Client: My target is the HicB-like antitoxin of toxin-antitoxin system domain-containing protein from Bacteroidota, possibly just one domain of it.

Target sequence: MTITAIIEQGEDGWLVGQLKEFPAVIDQGKTVEELKQNLLAGLQFYLEVQADLTTQEYAGRTYTQESLVA

Starting nanobody, numbered sequentially along the chain: EVQLVESGGGLVQAGGSLGLSCSASGLLLVFGINGWYRQAPGKQREFVARITISGSINYADTVKGRFTISRDNAKNTVYLQMNSLKPEDTAVYYCSSQPSLDERYWGQGTLVTVSS

Modelled complex:
């Protein structure tokens, strides 16, 4: 699976980017390489927060969890 | 409904320190770009500091080394620690949250007055 960054010139000489496949992930960098690294770090954190929010929906409920590897 | 509420403003003597906070409801600050801006009387609003989801941080040149932006994700709050304050830092300080490239929210502002 390929993840795509959409990159624009921001203010103050910085680049701003957004992930096409995950539009809520937005970040910045001085170079394209820095921006790509920040977007990937941001994606990982975004997924961790979303997983926590999903788990919170089950507070006080009985459930099980199973891991999937694709 | 999205609300951003700044607090911590006040009167402080030159050379002093002040901490600002911005609490959010209706959105998670960790998602998107969060920042501090300021506007002095008769002047245009200017950028002060910015922090992103990855923790990337940028400051205006006029505040580098004196101001520190941080975020507490558990409290859904962004902070601005201001040290070595100067009379030129006197302004209304606004927090901002940008959850997408086309969407931006502002707080009501908090006044910081630095006396000589």
């Amino acid at each position: 699976m390929t993840i795509t960054a959409i990159i624009e010139q921001g203010e103050d000489g910085w680049l701003v980017g957004q992930l096409k496949e995950f539009p809520a992930v937005i970040d910045q960098g001085k170079t394209v390489e820095e921006l790509k690294q920040n977007l990937l770090a941001g994606l990982q954190f975004y997924l961790e927060v979303q997983a926590d929010l999903t788990t919170q929906e089950y507070a006080g409920r009985t459930y099980t969890q199973e891991s999937l590897v694709a | 409904e999205v609300q951003l509420v700044e607090s911590g403003g006040g009167l402080v003597q030159a050379g002093g320190s002040l901490g600002l906070s911005c609490s959010a409801s209706g959105l998670l600050l960790v998602f998107g770009i969060n920042g501090w801006y300021r506007q002095a009387p008769g002047k245009q609003r200017e950028f002060v500091a910015r922090i992103t989801i990855s923790g990337s941080i940028n400051y205006a040149d006029t505040v580098k080394g004196r101001f520190t932006i941080s975020r507490d994700n558990a409290k859904n709050t962004v902070y601005l620690q201001m040290n070595s304050l100067k009379p030129e830092d006197t302004a209304v300080y606004y927090c901002s949250s940008q959850p997408s490239l086309d969407e931006r929210y502002w707080g009501q502002g908090t006044l910081v007055t630095v006396s000589s």

Consultant: None of these binders has been made or tested, so every structure and binding effect here is a prediction.

Client: Does Thr52→Ile cost us anything in binding to the target?

Consultant: Yes, predicted binding drops. The binder's Thr52, in CDR2, hydrogen-bonds to target Asp27 and rests against Asp27 and Gln28. With isoleucine, the complex has no dependable modelled arrangement. Both side chains are branched, but isoleucine lacks the hydroxyl that probably suits this polar spot.

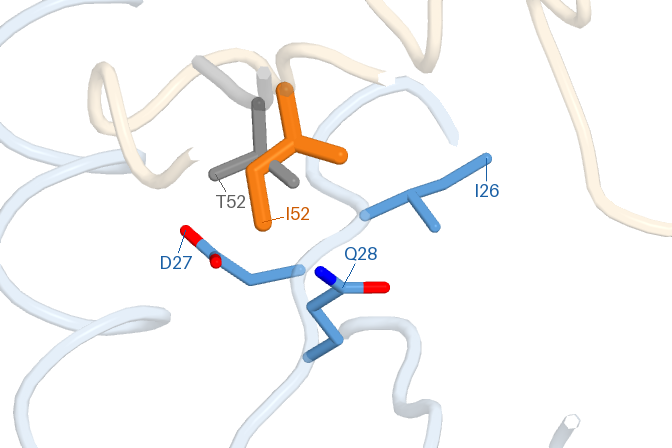
Thr52→Ile beside target Ile26, Asp27 and Gln28, with the old side chain gray, the new one orange and target residues blue. Throughout, dashed lines are the polar contacts of just the one model drawn; only those that persist from model to model count as bonds in the text.

Client: Does Ile53→Leu loosen the binder's hold?

Consultant: No, the predicted hold is about the same. Ile53 in CDR2 lies against Gly42, Phe45 and Tyr46 on a target helix. Leucine keeps Gly42 and Phe45 and trades Tyr46 for Val25, while the binder's Leu101 picks up target Ile26. This hydrophobic patch seems to accept either shape. We keep isoleucine.

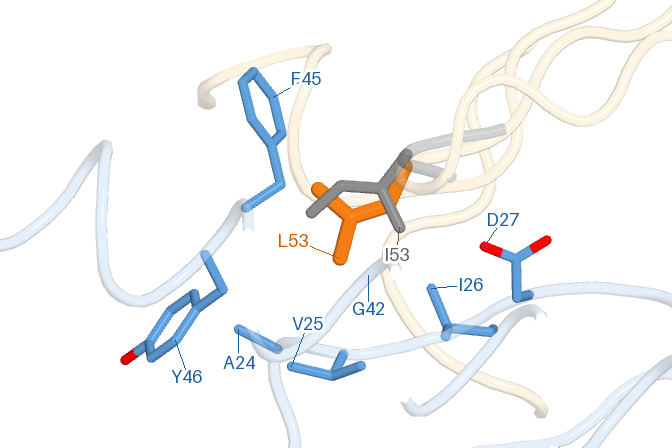
Ile53→Leu with target Val25, Gly42, Phe45 and Tyr46.

Client: Would ordering Phe31→Val give me a better binder?

Consultant: No, the prediction is a roughly equivalent one. Phe31 in CDR1 leans on target Tyr46 and Val49, whereas the smaller valine only grazes Ala24 and Tyr46. The binder's Leu101 again gains target Ile26, which may compensate, or the ring may simply contribute little. Phe31 stays.

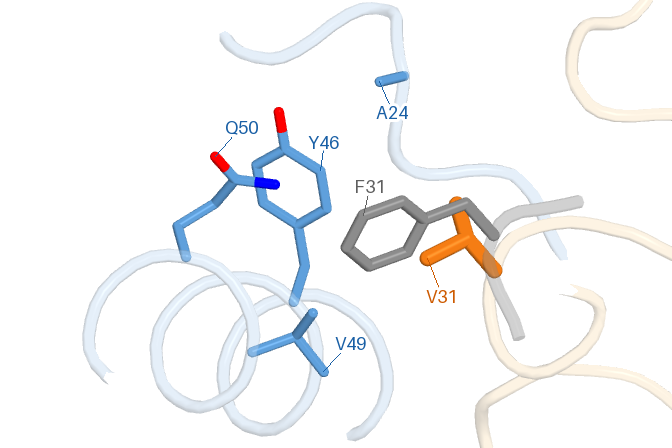
Phe31→Val with target Ala24, Tyr46 and Val49.

Client: Is the Arg50→Asn variant a poorer binder than the parent sequence?

Consultant: No, it is predicted to bind better. Arg50 in CDR2 forms a salt bridge with target Asp12, and both hydrogen-bonds to and lies against Gln28. Asparagine keeps only the hydrogen bond to Gln28. Losing contacts doesn't explain a gain, though a compact amide may be easier to accommodate than a long, charged chain. This becomes the parent sequence.

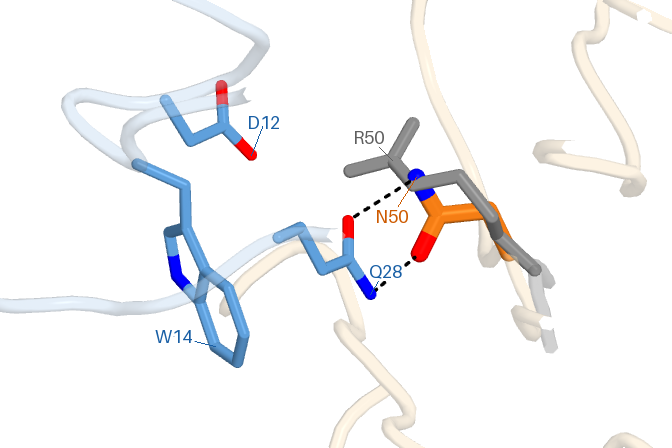
Arg50→Asn with target Asp12, Trp14 and Gln28.

Client: State how Gly32→Phe/Ser54→Phe alters the interaction.

Consultant: The predicted interaction is greatly diminished. Gly32 in CDR1 only brushes target Ile26. Ser54 in CDR2 hydrogen-bonds to target Asp27 through both backbone and side chain, and sits against Asn38. With the phenylalanines, no reliable binding geometry emerges. Crowding by the rings is plausible, but I can't divide the blame between the swaps.

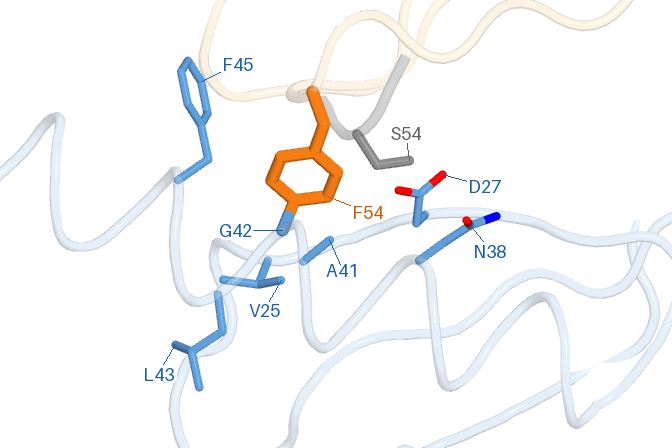
Ser54→Phe with target Asp27, Asn38, Ala41 and Gly42.

Client: Do we lose any binding with Asn58→Gln?

Consultant: No, we gain predicted binding. Asn58 in CDR2 hydrogen-bonds to target Trp14 and rests on it. Glutamine still rests there, but its hydrogen bond goes to the backbone of target Glu11. The extra methylene probably lets the amide reach a better-placed partner. Gln58 joins Asn50 in the parent sequence.

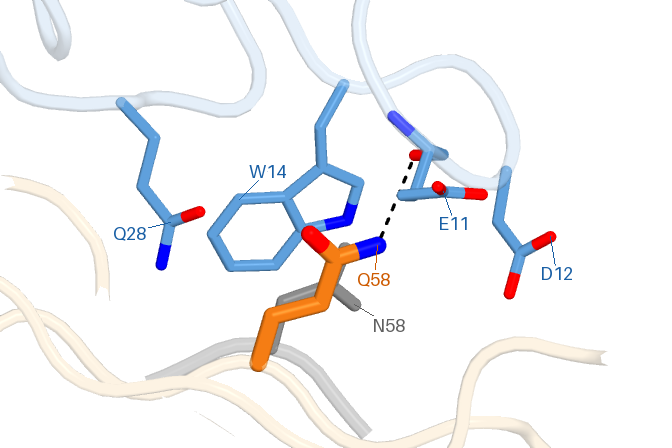
Asn58→Gln with target Glu11, Asp12 and Trp14.

Client: Does Ser54→Asn reduce how well the binder holds on?

Consultant: Yes, the predicted hold is sharply reduced. Serine's hydrogen bonds to target Asp27 and its contact with Asn38 give way to a complex that can't be placed with confidence. Asparagine can hydrogen-bond too, so polarity alone seems insufficient. The space between the target's strand and helix probably calls for something shorter.

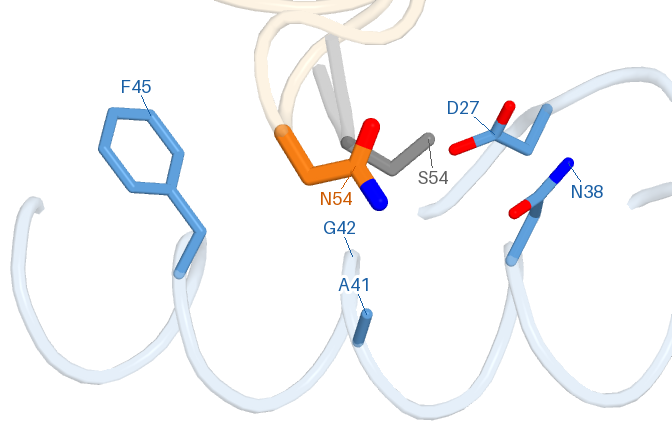
Ser54→Asn with target Asp27, Asn38 and Gly42.

Client: Would Ser100→Ala be a better binder to order?

Consultant: No, it is expected to be about equivalent. Ser100 in CDR3 only skims target Gln18 and Ile26, and alanine skims just Ile26. Neither small side chain engages the target much, so this hydroxyl appears dispensable. The parent sequence is unchanged.

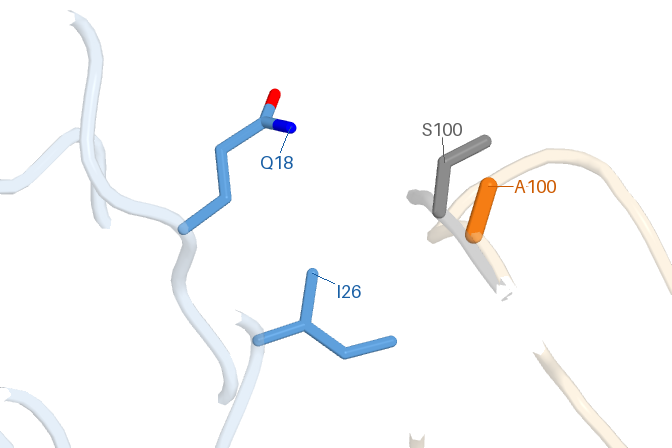
Ser100→Ala with target Gln18 and Ile26.

Client: Does the Ser54→Gly variant bind more poorly than the parent sequence?

Consultant: Yes, far more poorly in the prediction. Glycine retains the backbone hydrogen bond to target Asp27, but loses the side-chain bond and the contact with Asn38. Farther away, the binder's Ile33 comes off target Val16, and its Leu101 comes off Glu8 and Val16. Smallness isn't enough either. Serine's hydroxyl likely helps seat the whole binder, and glycine may also loosen the loop.

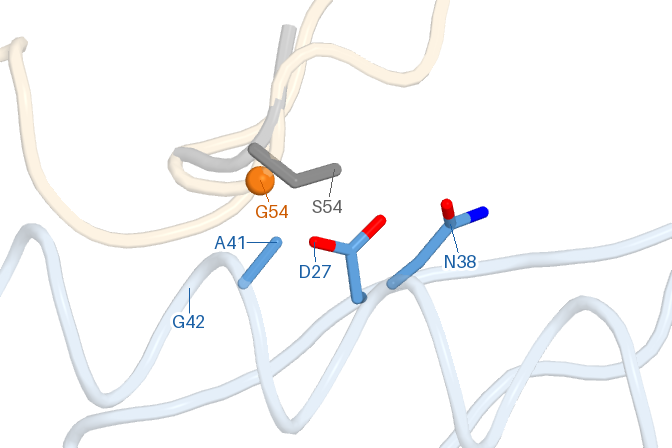
Ser54→Gly with target Asp27 and Asn38.

Client: What does Asn50→Leu/Ser54→Arg do to the interaction?

Consultant: It weakens the predicted interaction severely. In the parent sequence, Asn50 hydrogen-bonds to target Gln28 and Ser54 to Asp27, and this design yields no trustworthy bound arrangement. Leucine's side chain can't hydrogen-bond, and arginine may be too long despite a charge that complements aspartate. Their separate effects are unknown.

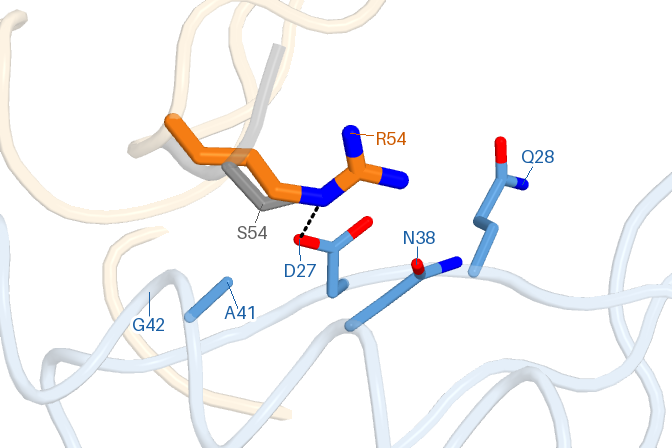
Ser54→Arg with target Asp27, Gln28 and Asn38.

Client: Is there a binding cost to Ile57→Thr?

Consultant: No, predicted binding holds about level. Either residue at this CDR2 position makes only glancing contact with target Trp14 and Gln28, which may be why polarity matters little. The binder's Leu101 loses its contact with target Glu8 without evident penalty. Ile57 stays.

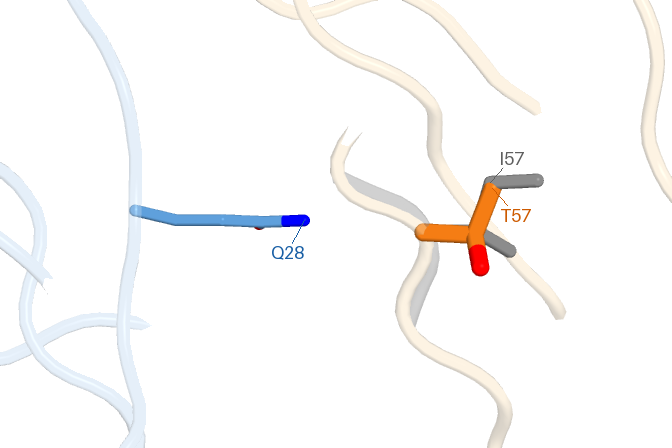
Ile57→Thr with target Gln28.

Client: Does Thr52→Leu/Leu101→Pro weaken the hold on the target?

Consultant: Yes, the predicted hold is much weaker. Thr52 supplies a hydrogen bond to target Asp27, while Leu101 in CDR3 lies across target strand residues Glu8, Val16 and Gln18. After the swaps, the binder has no well-defined modelled position. Leucine lacks the hydroxyl, as isoleucine does, and proline could distort CDR3, but this design isolates neither effect.

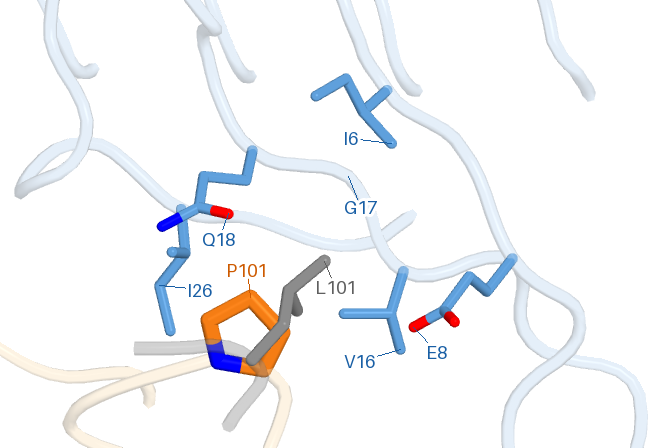
Leu101→Pro with target Glu8, Val16 and Gln18.

Client: If I order Ser56→Phe, do I get a better binder?

Consultant: No, the prediction is a worse one. Ser56 in CDR2 hydrogen-bonds to target Gln28. Phenylalanine gives that up to lie against Gln28, Gly29, Glu34 and Asn38. Meanwhile, the binder's Ile33 loses target Val16, and its framework residues Tyr37 and Phe47 lose their packing on Glu11. The ring covers more surface, but that surface is largely polar, and the bulk may shift the binder.

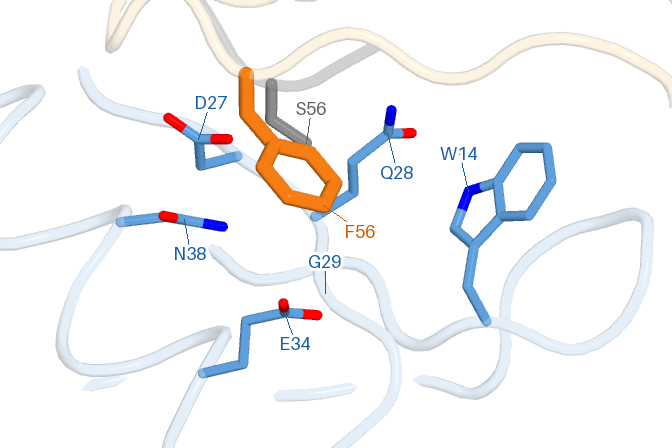
Ser56→Phe with target Gln28, Gly29, Glu34 and Asn38.

Client: Is Pro99→Val/Ser100→Arg a poorer binder than the parent sequence?

Consultant: No, it is a better binder by prediction. In CDR3, Pro99 just brushes target Ile26, and valine brushes Pro23 and Ile26. Arginine replaces serine's faint contacts by lying against target Gln18 and Pro23. The binder's Leu101 gains a backbone hydrogen bond to Gln18, although its Ile33 loses Val16. Arginine's reach may help, as may freeing the backbone from proline, so the credit belongs to the pair. Both enter the parent sequence.

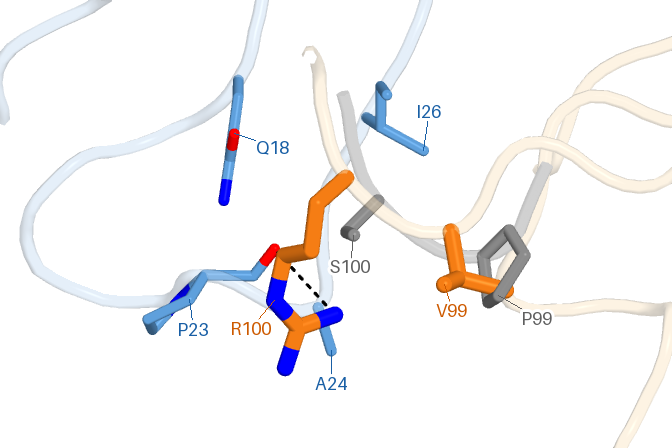
Pro99→Val/Ser100→Arg with target Gln18, Pro23 and Ile26.

Client: State how Leu28→Gln affects the interaction.

Consultant: It leaves the predicted interaction essentially unaltered. The binder's Leu28, in CDR1, scarcely reaches target Leu53, and glutamine makes no consistent contact. The binder's Ile33 regains target Val16, with no clear benefit. Position 28 looks peripheral, and leucine remains.

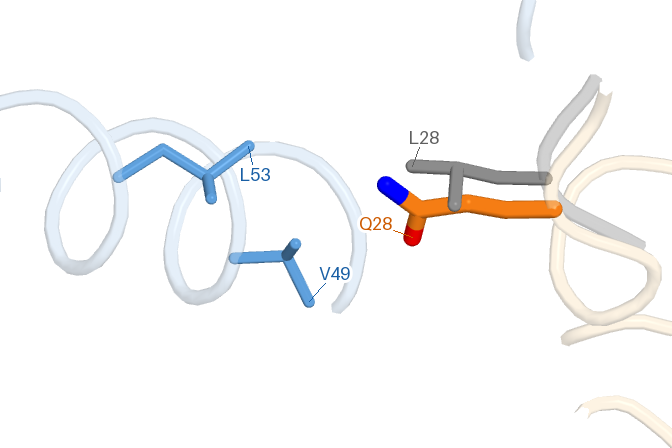
Binder Leu28→Gln with target Val49 and Leu53.

Client: Does Gly32→Asn/Ser54→Arg cost us binding?

Consultant: Yes, a great deal of predicted binding is lost. Asn32 grazes target Ile26 just as glycine does. Arg54 rests on target Ala41, without serine's hydrogen bonds to Asp27 or its contact with Asn38. The binder's Ile33 gains target Val16 and its Ser56 gains a backbone hydrogen bond to Gln28, but these don't make up the loss. I suspect position 54, given the single swaps there, though Asn32 may contribute.

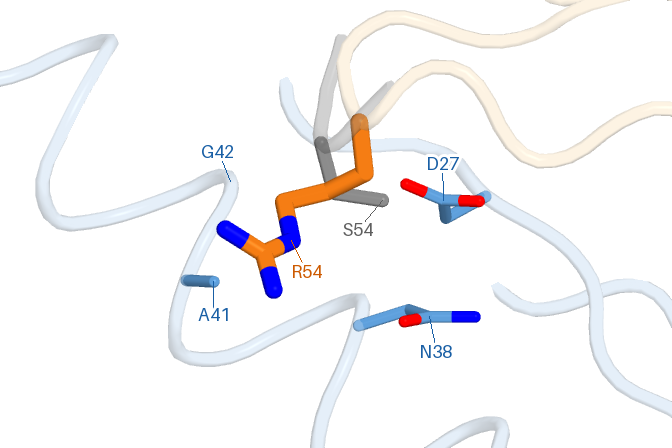
Ser54→Arg with target Asp27, Asn38 and Ala41.

Client: Does Ile33→Leu/Arg100→Leu make the hold less firm?

Consultant: Yes, the predicted hold is reduced. Ile33 in CDR1 sits against target Ile26 and Asp27, while leucine contacts Val16 instead. Leu100 only skims target Gln18, Pro23 and Ile26, where arginine lies firmly against the first two. The binder's Gln98 also loses Ile26 and its Leu101 loses Val16, although its Ser56 gains a backbone hydrogen bond to Gln28. A looser fit over the target's strands is a plausible cause, and either swap could be responsible.

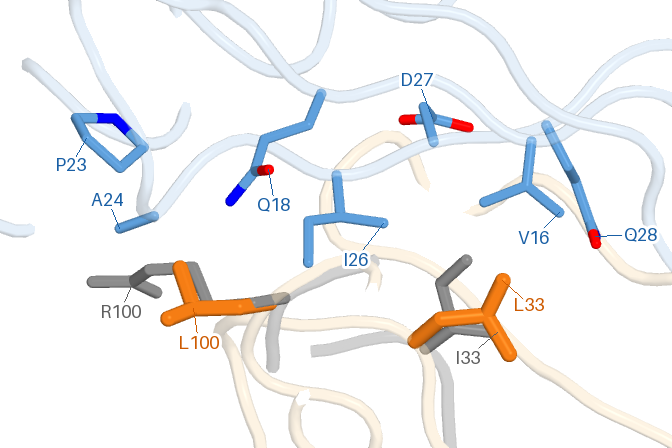
Ile33→Leu/Arg100→Leu with target Val16, Gln18, Pro23, Ile26 and Asp27.

Client: Would ordering Ile53→Gly/Gln58→Asn improve on what I have?

Consultant: No, it is predicted to be a worse binder. Glycine gives up isoleucine's packing on target Gly42, Phe45 and Tyr46, leaving only light contact with Asp27 and Phe45. Asn58 stays against target Trp14 and hydrogen-bonds to it in place of the Glu11 backbone. The binder's Ile33 regains target Val16. Both swaps may hurt, since one uncovers a hydrophobic patch and the other reverses an earlier predicted gain.

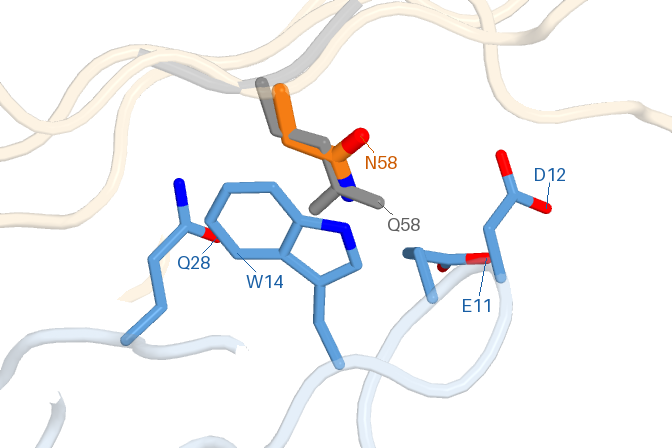
Gln58→Asn with target Glu11, Asp12 and Trp14.

Client: Which design comes out best overall?

Consultant: The one carrying Arg50→Asn/Asn58→Gln/Pro99→Val/Ser100→Arg. It is predicted to bind far better than the starting nanobody, though confidence in its modelled interface is only moderate.

Its sequence is: EVQLVESGGGLVQAGGSLGLSCSASGLLLVFGINGWYRQAPGKQREFVANITISGSIQYADTVKGRFTISRDNAKNTVYLQMNSLKPEDTAVYYCSSQVRLDERYWGQGTLVTVSS

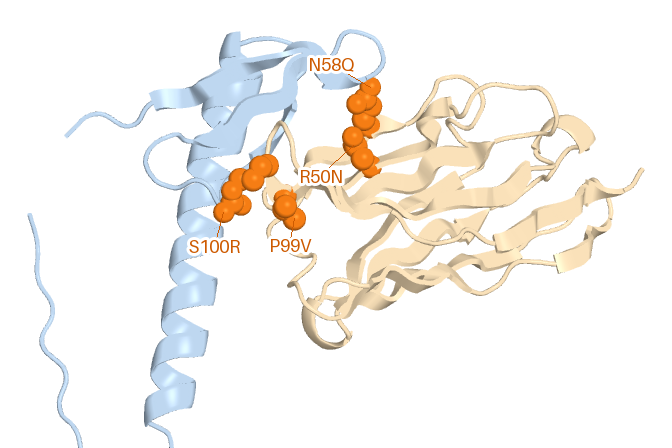
The whole final complex, with the target pale blue, the binder pale orange and side chains that differ from the start shown as orange spheres.

Client: So what does this target want from a binder?

Consultant: The predictions favor short polar CDR2 side chains along target Asp27 and Gln28: the binder's Thr52 and Ser54 for Asp27, and its Asn50 and Ser56 for Gln28. Ser54 looks especially demanding, since both asparagine and glycine sharply lower predicted binding. Nearby, the longer amide of Gln58 is preferred, reaching the target's Glu11 backbone while resting on Trp14.

On the target's helix, they favor isoleucine or leucine at binder position 53, against Gly42 and Phe45. Over the strands, they favor keeping the binder's Ile33 by target Ile26 and its Leu101 across Ile6, Glu8, Val16, Gly17 and Gln18, with the Val99 and Arg100 pair beside Pro23. Evidence for those positions comes mostly from combined swaps. The binder's Tyr37 and Phe47 also meet target Glu11, but neither is varied here.

Binder positions 28, 31 and 57 tolerate the swaps tried, and the salt bridge to target Asp12 appears unnecessary. The predictions argue against replacing the hydroxyls at binder positions 52 and 56 with hydrophobic bulk, against stripping the side chain from 53, and above all against changing Ser54.